Designing a minibinder for ribosomal protein uL2

A surface rich in lysine and arginine, with aromatic rings exposed among the charges, poses a mixed chemical problem. A partner must accommodate flexible cationic side chains, cover the rings, and replace the water around any polar group it buries. The site considered here, on large ribosomal subunit protein uL2, is such a surface, and the partner is a helical minibinder of 63 residues.

The target sequence is: MGRVIRGQRKGAGSVFKAHVKHRKGAAKLRHIDFAERHGYIKGIVKDIIHDPGRGAPLAKVMFRDPYRFKKRTELFIAAEGIHTGQFIYCGKKAQLNIGNVLPVGTMPEGTIVCCLEEKPGDRGKLARASGNYATVISHNPETKKSRVKLPSGSKKVISSANRAVVGVVAGGGRIDKPILKAGRAYHKYKAKRNCWPRVRGVAMNPVEHPFGGGNHQHIGKPSTIRRDAPAGRKVGLIAARRTGRLRGTKTVQDKEN

The starting binder is: GLEEWYELFIEVLNQLYDLFEERYGDDDDAEEKYDELLRRFYSYIRQGISLEEIYERLRRELQ

Here is the predicted structure of the unmutated complex.
């Protein structure tokens, strides 16, 4: 017996829907086309803008239409160091310069990239958050695959045809600065969705949350729960195989080999 | 090879676009003129004229 918990209510949407009214649009690479597969196409950065709810700035890049005398504007996540008036080249034959979009197979090992495609032509899925980047590790020309290091530290094998933007996503350092006060947190999440402030389950009454109640704030039962637990009970460490750290203190430089 | 021809094809189109924009980019009927340029370009390809020769012919018209 008990009320529907907050996690169950989020599934219906309503007041928990993302606040998207002022978002500037989806930031995606160009649709891959003949010009990008076999050569390059030139665009110009017309404006660098803020997208509400995103830490990275966006770049409005104007490209020509390959089939008509028209210009088409694309919305990219801005790489650090690009500016209004800069030319951006997209395609297999583009030069390896910051802001240009190329297949990873054309890039030397060690190249720093962002907005990396996970599958060919998906228009950029990986390394999109402010200050993030992926690194091109190696190529296998026989299989036409490339190995990359993702922002998480994980290594992944992808098609060499996958495109990426050369450089680091702009707006880095955002996470190094503490928010410090509730007012800043309020404005941060107002642009995103209704998810702040977060009330801990242990601070609730028993009817509101499985961890609620008692004279002291504590879980009062095992923190792990089976994967097939019913909605409203499935809280904590869902389907945990174990708890605790699998490795000791992590050293960043140990991961760069 | 075929891949080298595709690369030249894109390069010629890039160059012709830049020349066209320089000469006619501000004209009210630029889109119509560009469509005509493209029709001629593809017509020359169908005739089997080399991309280098197509570029030279159309470049002279744009200068």
């Amino acid at each position: 017996m008990g009320r529907v918990i907050r996690g169950q209510r989020k599934g219906a949407g309503s007041v928990f829907k993302a606040h998207v009214k002022h978002r500037k649009g989806a930031a995606k690479l160009r649709h891959i086309d003949f010009a990008e597969r076999h050569g390059y196409i030139k665009g110009i950065v017309k404006d660098i803008i803020h997208d509400p709810g995103r830490g990275a700035p966006l770049a409005k890049v104007m490209f020509r239409d390959p089939y008509r005398f028209k210009k088409r504007t694309e919305l990219f996540i801005a790489a650090e160091g690009i500016h209004t008036g800069q030319f951006i080249y997209c395609g297999k034959k583009a030069q390896l310069n910051i802001g240009n979009v190329l297949p990873v197979g054309t890039m030397p090992e060690g190249t720093i990239v962002c907005c990396l495609e996970e599958k060919p032509g998906d228009r950029g899925k990986l390394a999109r958050a402010s200050g993030n980047y992926a690194t091109v590790i190696s190529h296998n020309p026989e299989t036409k695959k490339s190995r990359v290091k993702l922002p998480s530290g994980s290594k992944k094998v992808i098609s060499s045809a996958n495109r990426a933007v050369v450089g680091v996503v702009a707006g880095g350092g955002r996470i190094d600065k503490p928010i410090l006060k509730a007012g800043r947190a309020y404005h941060k999440y107002k642009a995103k969705r209704n998810c702040w402030p977060r009330v801990r389950g242990v601070a609730m009454n028993p009817v509101e949350h499985p961890f609620g109640g008692g004279n002291h704030q504590h879980i009062g039962k095992p923190s792990t729960i089976r994967r097939d637990a019913p909605a409203g009970r499935k809280v904590g460490l869902i389907a945990a195989r174990r708890t605790g750290r699998l490795r000791g203190t992590k050293t960043v430089q140990d991961k760069e080999n | 090879g075929l891949e080298e021809w595709y690369e030249l094809f894109i390069e010629v189109l890039n160059q012709l676009y830049d020349l066209f924009e320089e000469r006619y980019g501000d004209d009210d009927d630029a889109e119509e003129k560009y469509d005509e340029l493209l029709r001629r370009f593809y017509s020359y390809i169908r005739q089997g004229i080399s991309l280098e020769e197509i570029y030279e012919r159309l470049r002279r018209e744009l200068q």

All structures and effects on binding described here are computed by a structure prediction model, and none is measured in a laboratory.

At the outset, the binder's first helix runs from target Phe34, His38, Lys92 and Lys93, past Tyr40 and Arg64 on the target's strands, to a target loop bearing Tyr67, Arg68 and Phe69. The second helix also meets this loop. Each trial modifies the best design so far, and swaps always refer to the binder.

Trial 1 is Glu7Asn + Leu13Trp, both in the first helix. Glu7 rests against target Lys93 in a salt bridge, while Leu13 only grazes target Arg64. Predicted binding is greatly reduced, and the variant has no reliable placement on the target. Loss of the ion pair, crowding by the indole, or both could be responsible.

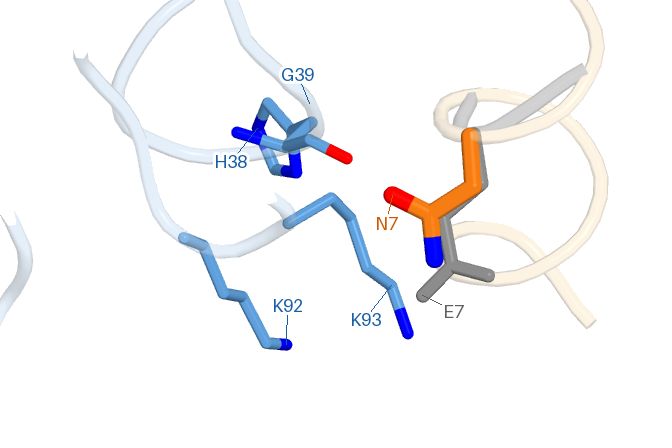
Glu7Asn, overlaid on the earlier pose near target His38, Lys92 and Lys93, with the old side chain gray, the new one orange and target residues blue. The close-ups each come from a single predicted structure, whose polar contacts are dashed; the text follows the consensus of the predictions, so the two can differ.

Trial 2 makes the single swap Glu7Gln, replacing the carboxylate paired with target Lys93 by an amide of similar size. The modelled interaction gets weaker, and the binding geometry becomes uncertain. Since glutamine preserves reach, the negative charge is probably what suits this lysine-rich corner.

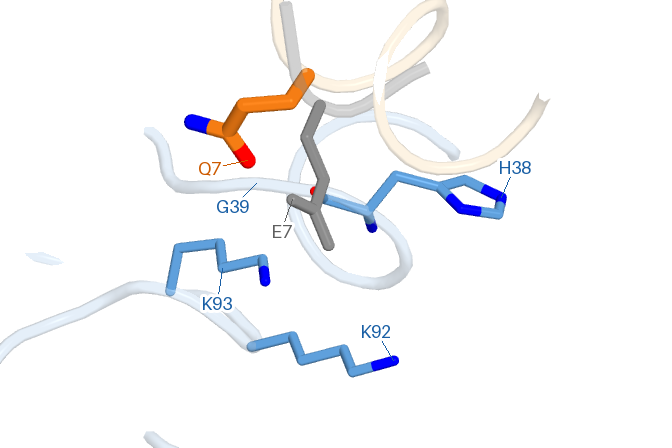
Glu7Gln beside target His38, Gly39, Lys92 and Lys93.

In trial 3, Asp18Glu lengthens a first-helix acid that forms a salt bridge with target Arg64. The swap is predicted to be tolerated, with no clear gain, and is not kept. Glu18 pairs with target Lys42 instead, apparently trading one ion pair for another of similar value.

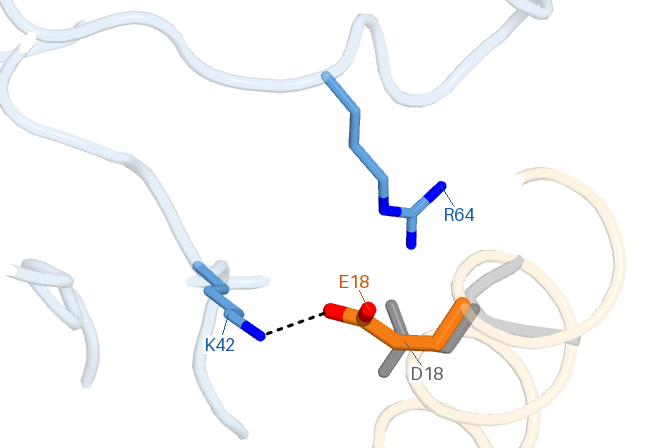
Asp18Glu with target Lys42 and Arg64.

Trial 4 combines Phe9Met + Asn14Leu in the first helix. Phe9 lies against target Phe34, while Asn14 hydrogen bonds to the backbone of target Tyr40 and both touches and hydrogen bonds to target Arg64. The pair is predicted to be severely damaging, and no dependable complex emerges. Leucine lacks the amide's bonding groups and methionine lacks a ring, so either may contribute.

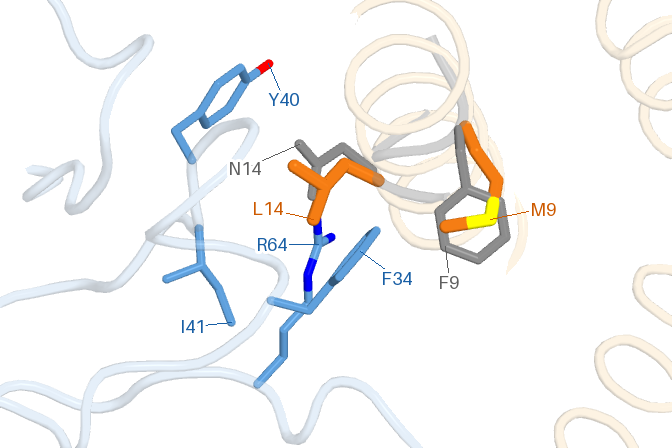
Phe9Met + Asn14Leu, superimposed on the earlier pose, with target Phe34, Tyr40, Ile41 and Arg64.

Trial 5, Asn14Val, alters only the asparagine that bonds to target Tyr40 and Arg64. Predicted binding is sharply reduced, leaving the binder's position unresolved. Valine, like leucine, offers no side-chain hydrogen bond, which suggests that this spot needs a polar partner. Its branching may also disfavor the helix.

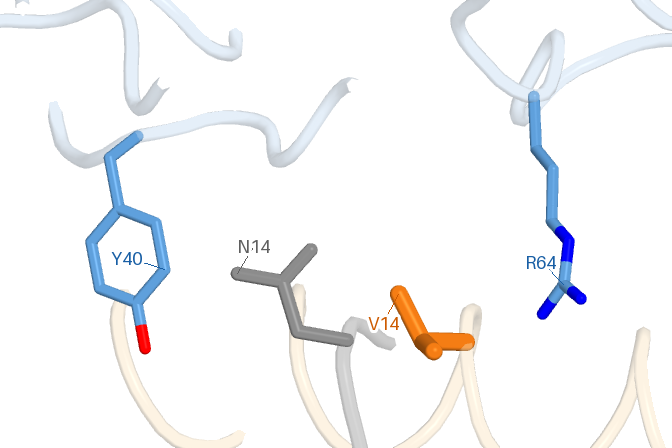
Asn14Val next to target Tyr40 and Arg64.

Trial 6 is Phe9Met + Tyr17Asp. Phe9 contacts target Phe34, and Tyr17, farther along the first helix, lies among target Arg64, Phe69 and Lys71. The modelled interaction gets much weaker, with no trustworthy arrangement to inspect. Aspartate complements the nearby charges but is probably too small to replace the ring's packing, although the methionine may share the blame.

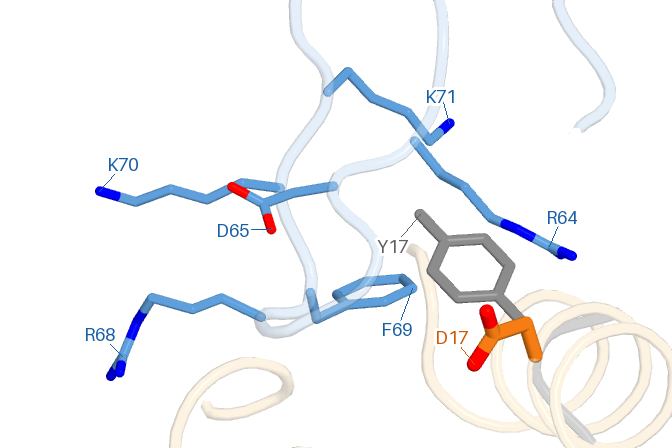
Tyr17Asp among target Arg64, Phe69 and Lys71.

Trial 7 applies Tyr6Val + Glu31Trp. Tyr6 in the first helix covers target Phe34 and His38, and Glu31 in the second brushes target Arg68 and Phe69. Together the swaps are predicted to be highly damaging, and the new contacts cannot be assigned. Lost aromatic packing is a plausible cause, as is exchanging an acid for a bulky ring beside the loop.

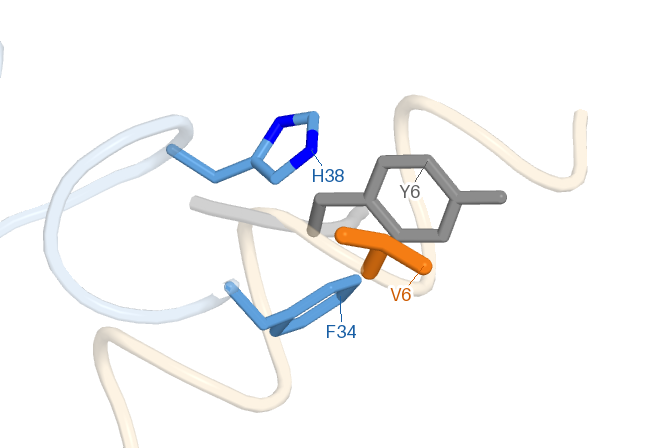
Tyr6Val with target Phe34 and His38.

Trial 8, still on the starting design, is Tyr17Arg + Glu36Ala. Tyr17 touches target Arg64, Phe69 and Lys71, whereas Glu36 in the second helix has no consistent target contact. Predicted binding is improved, and both swaps are carried forward. Arg17 still lies against target Arg64 and Phe69 and adds a hydrogen bond to the backbone of target Asp65. This may outweigh the like charge of Arg64 and the loss of a salt bridge from binder Glu21 to target Lys71, though a contribution from Ala36 cannot be excluded.

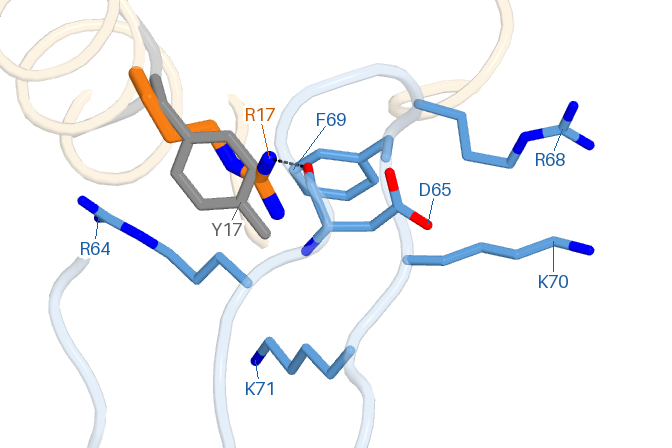
Tyr17Arg with target Arg64, Asp65, Phe69 and Lys71.

Trial 9 introduces Phe9Val + Tyr34Trp. Binder Phe9 meets target Phe34, and binder Tyr34, in the second helix, leans on target Arg68 and Phe69. The modelled interaction gets far weaker, and no settled binding mode is found. Valine may be too short to reach its partner, or tryptophan may fit the loop poorly.

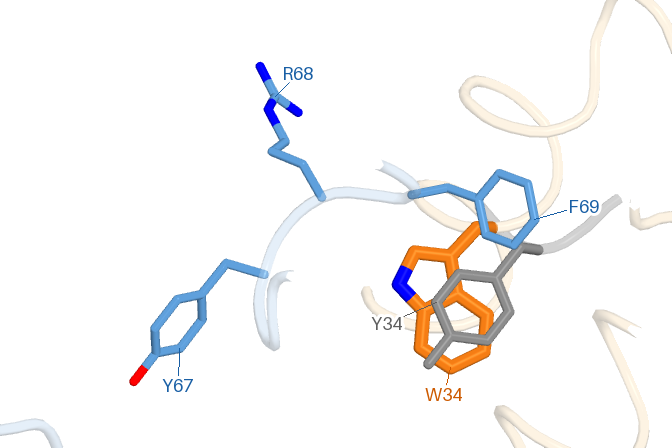
Tyr34Trp near target Tyr67, Arg68 and Phe69.

Trial 10 makes Tyr34Trp alone, enlarging the ring that rests on target Arg68 and Phe69. Predicted binding is essentially unchanged, and tyrosine stays. Tryptophan touches the same residues, so either ring seems to serve, which points to Phe9Val as the main liability in trial 9.

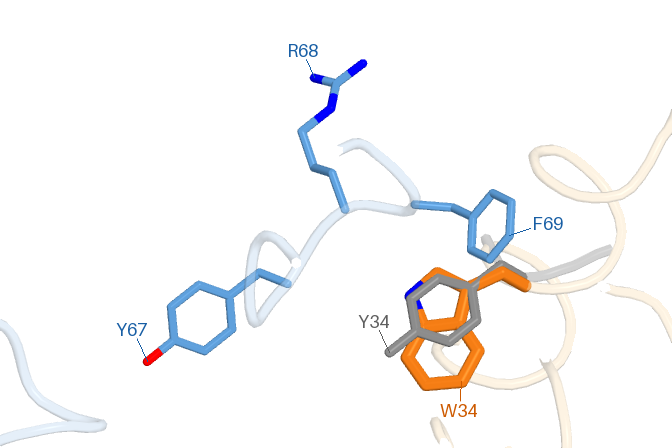
Tyr34Trp alongside target Tyr67, Arg68 and Phe69.

In trial 11, Arg17Trp replaces the arginine that contacts target Arg64 and Phe69 and bonds to the backbone of target Asp65. The swap is predicted to be damaging and is dropped. Tryptophan lies against target Arg64, Phe69 and Lys71, as tyrosine does at the start, and binder Glu21 regains its bridge to Lys71. Neither ring bonds to the loop backbone, supporting the inference that this bonding is arginine's advantage.

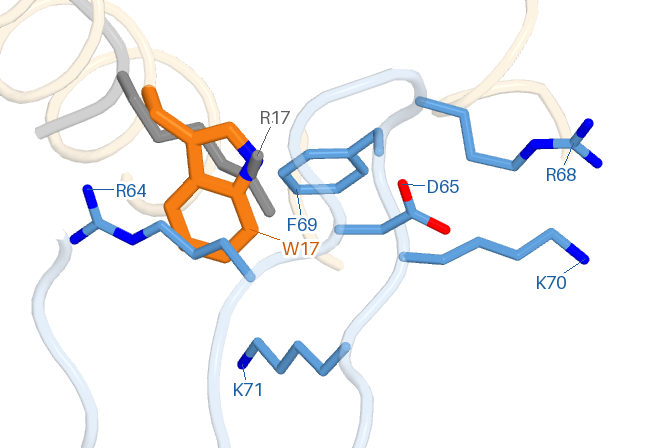
Arg17Trp with target Arg64, Asp65, Phe69 and Lys71.

Trial 12, Leu38Met, changes a second-helix residue that sits against target Tyr67. The modelled interaction gets stronger, making this the best design so far. Methionine only skims Tyr67, but binder Tyr34 gains a hydrogen bond to the backbone of target Pro66. The benefit may be indirect, with the unbranched chain letting the helix settle differently against the loop.

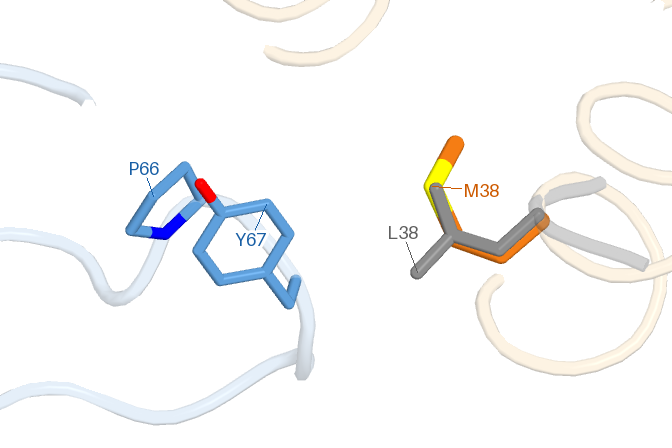
Leu38Met near target Pro66 and Tyr67.

Trial 13 is Leu13Val, at a leucine that now contacts target Tyr67. Predicted binding is reduced, so leucine remains. Valine touches target Pro66 and Tyr67 and the second helix gains loop contacts, but binder Asn14 no longer rests on target Tyr40. The shorter side chain may shift the binder toward the loop at the expense of the strand.

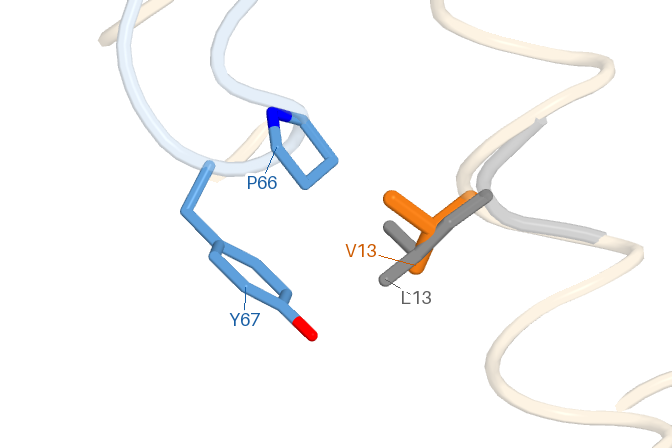
Leu13Val beside target Pro66 and Tyr67.

Trial 14 makes Ile10Tyr in the first helix, where isoleucine nestles against target Phe34, Ala35 and Gly39. This swap is predicted to be advantageous and is retained. Tyrosine keeps those neighbors, reaches target His38 and Tyr67, and hydrogen bonds to the latter, while binder Asn14 recovers a hydrogen bond to target Arg64. Binder Phe9 and Leu13 lose their packing, and binder Tyr34 its backbone bond. Spanning the target's helix and loop with one side chain seems to more than repay these losses.

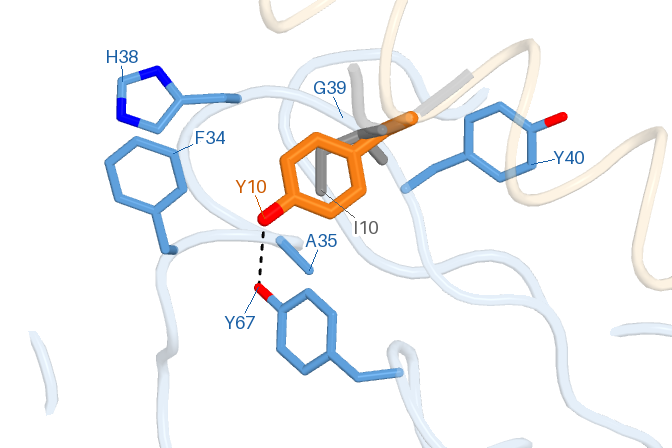
Ile10Tyr among target Phe34, Ala35, His38, Gly39 and Tyr67.

Trial 15 is Glu3Arg + Tyr10Ile. Glu3, early in the first helix, hydrogen bonds to target His38 and pairs with target Lys92, and Tyr10 spans target Phe34 to Tyr67. Predicted binding is strongly reduced, and neither swap is kept. Arg3 puts positive charge near Lys92, while Ile10 loses His38 and Tyr67. Binder Phe9 and Leu13 regain their packing, but hydrogen bonds from binder Asn14 to target Arg64 and from binder Arg17 to the target Lys70 backbone disappear. Repulsion probably compounds the loss of the tyrosine.

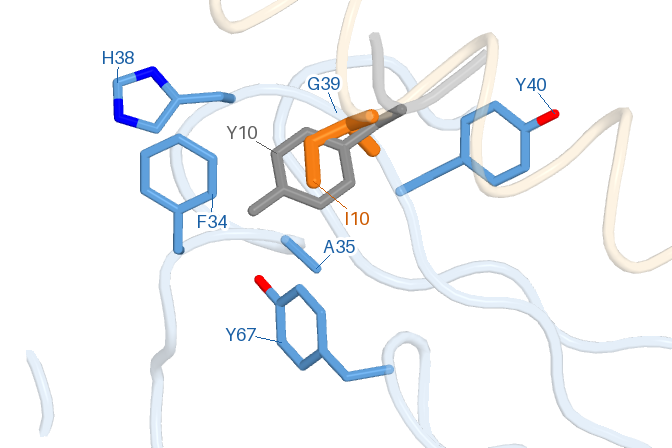
Tyr10Ile among target Phe34, Ala35, His38, Gly39 and Tyr67.

Trial 16, Glu31Gln, neutralizes a second-helix acid that now lies against target Phe69. The modelled interaction gets much weaker, and glutamate stays. Glutamine touches the same ring, so the contacts do not explain the result. Longer-range attraction between the acid and the basic loop is one possibility.

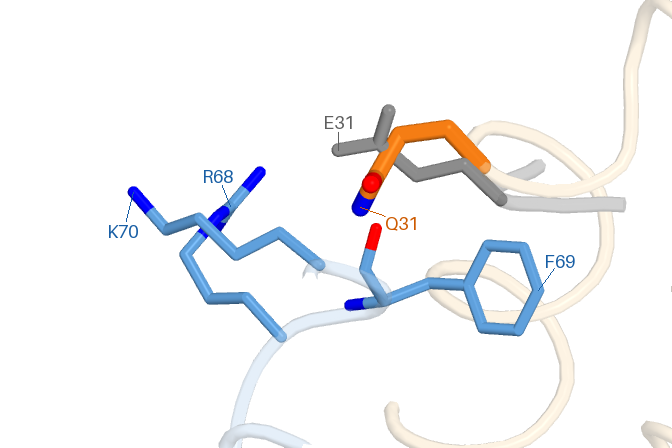
Glu31Gln with target Arg68, Phe69 and Lys70.

The best design overall carries Ile10Tyr + Tyr17Arg + Glu36Ala + Leu38Met. Its predicted binding is greatly improved over the start, and its interface is modelled with confidence.

Its sequence is: GLEEWYELFYEVLNQLRDLFEERYGDDDDAEEKYDALMRRFYSYIRQGISLEEIYERLRRELQ

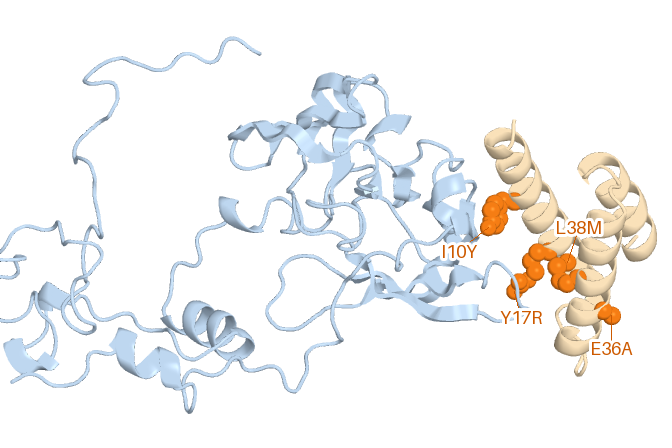
The final complex, with the target pale blue, the binder pale orange and side chains that differ from the start as orange spheres.

For this target, the predictions favor acids facing the basic residues: binder Glu3 and Glu7 near target Lys92 and Lys93, either aspartate or glutamate at position 18, and Glu31 by the loop. In the center they favor side chains that both pack and hydrogen bond. Binder Tyr10 links the target's helix to its Tyr67, binder Asn14 meets the backbone of target Tyr40, and binder Arg17 reaches the backbone of target Asp65, Arg68 and Lys70.

They also favor tyrosine or tryptophan at binder position 34 against target Phe69, leucine over valine at 13, methionine over leucine at 38 and, on evidence from paired swaps, aromatic rings at 6 and 9. The changes to avoid are neutralizing or reversing the acids at 3, 7 and 31, making position 14 nonpolar, and shrinking the rings around target Phe34.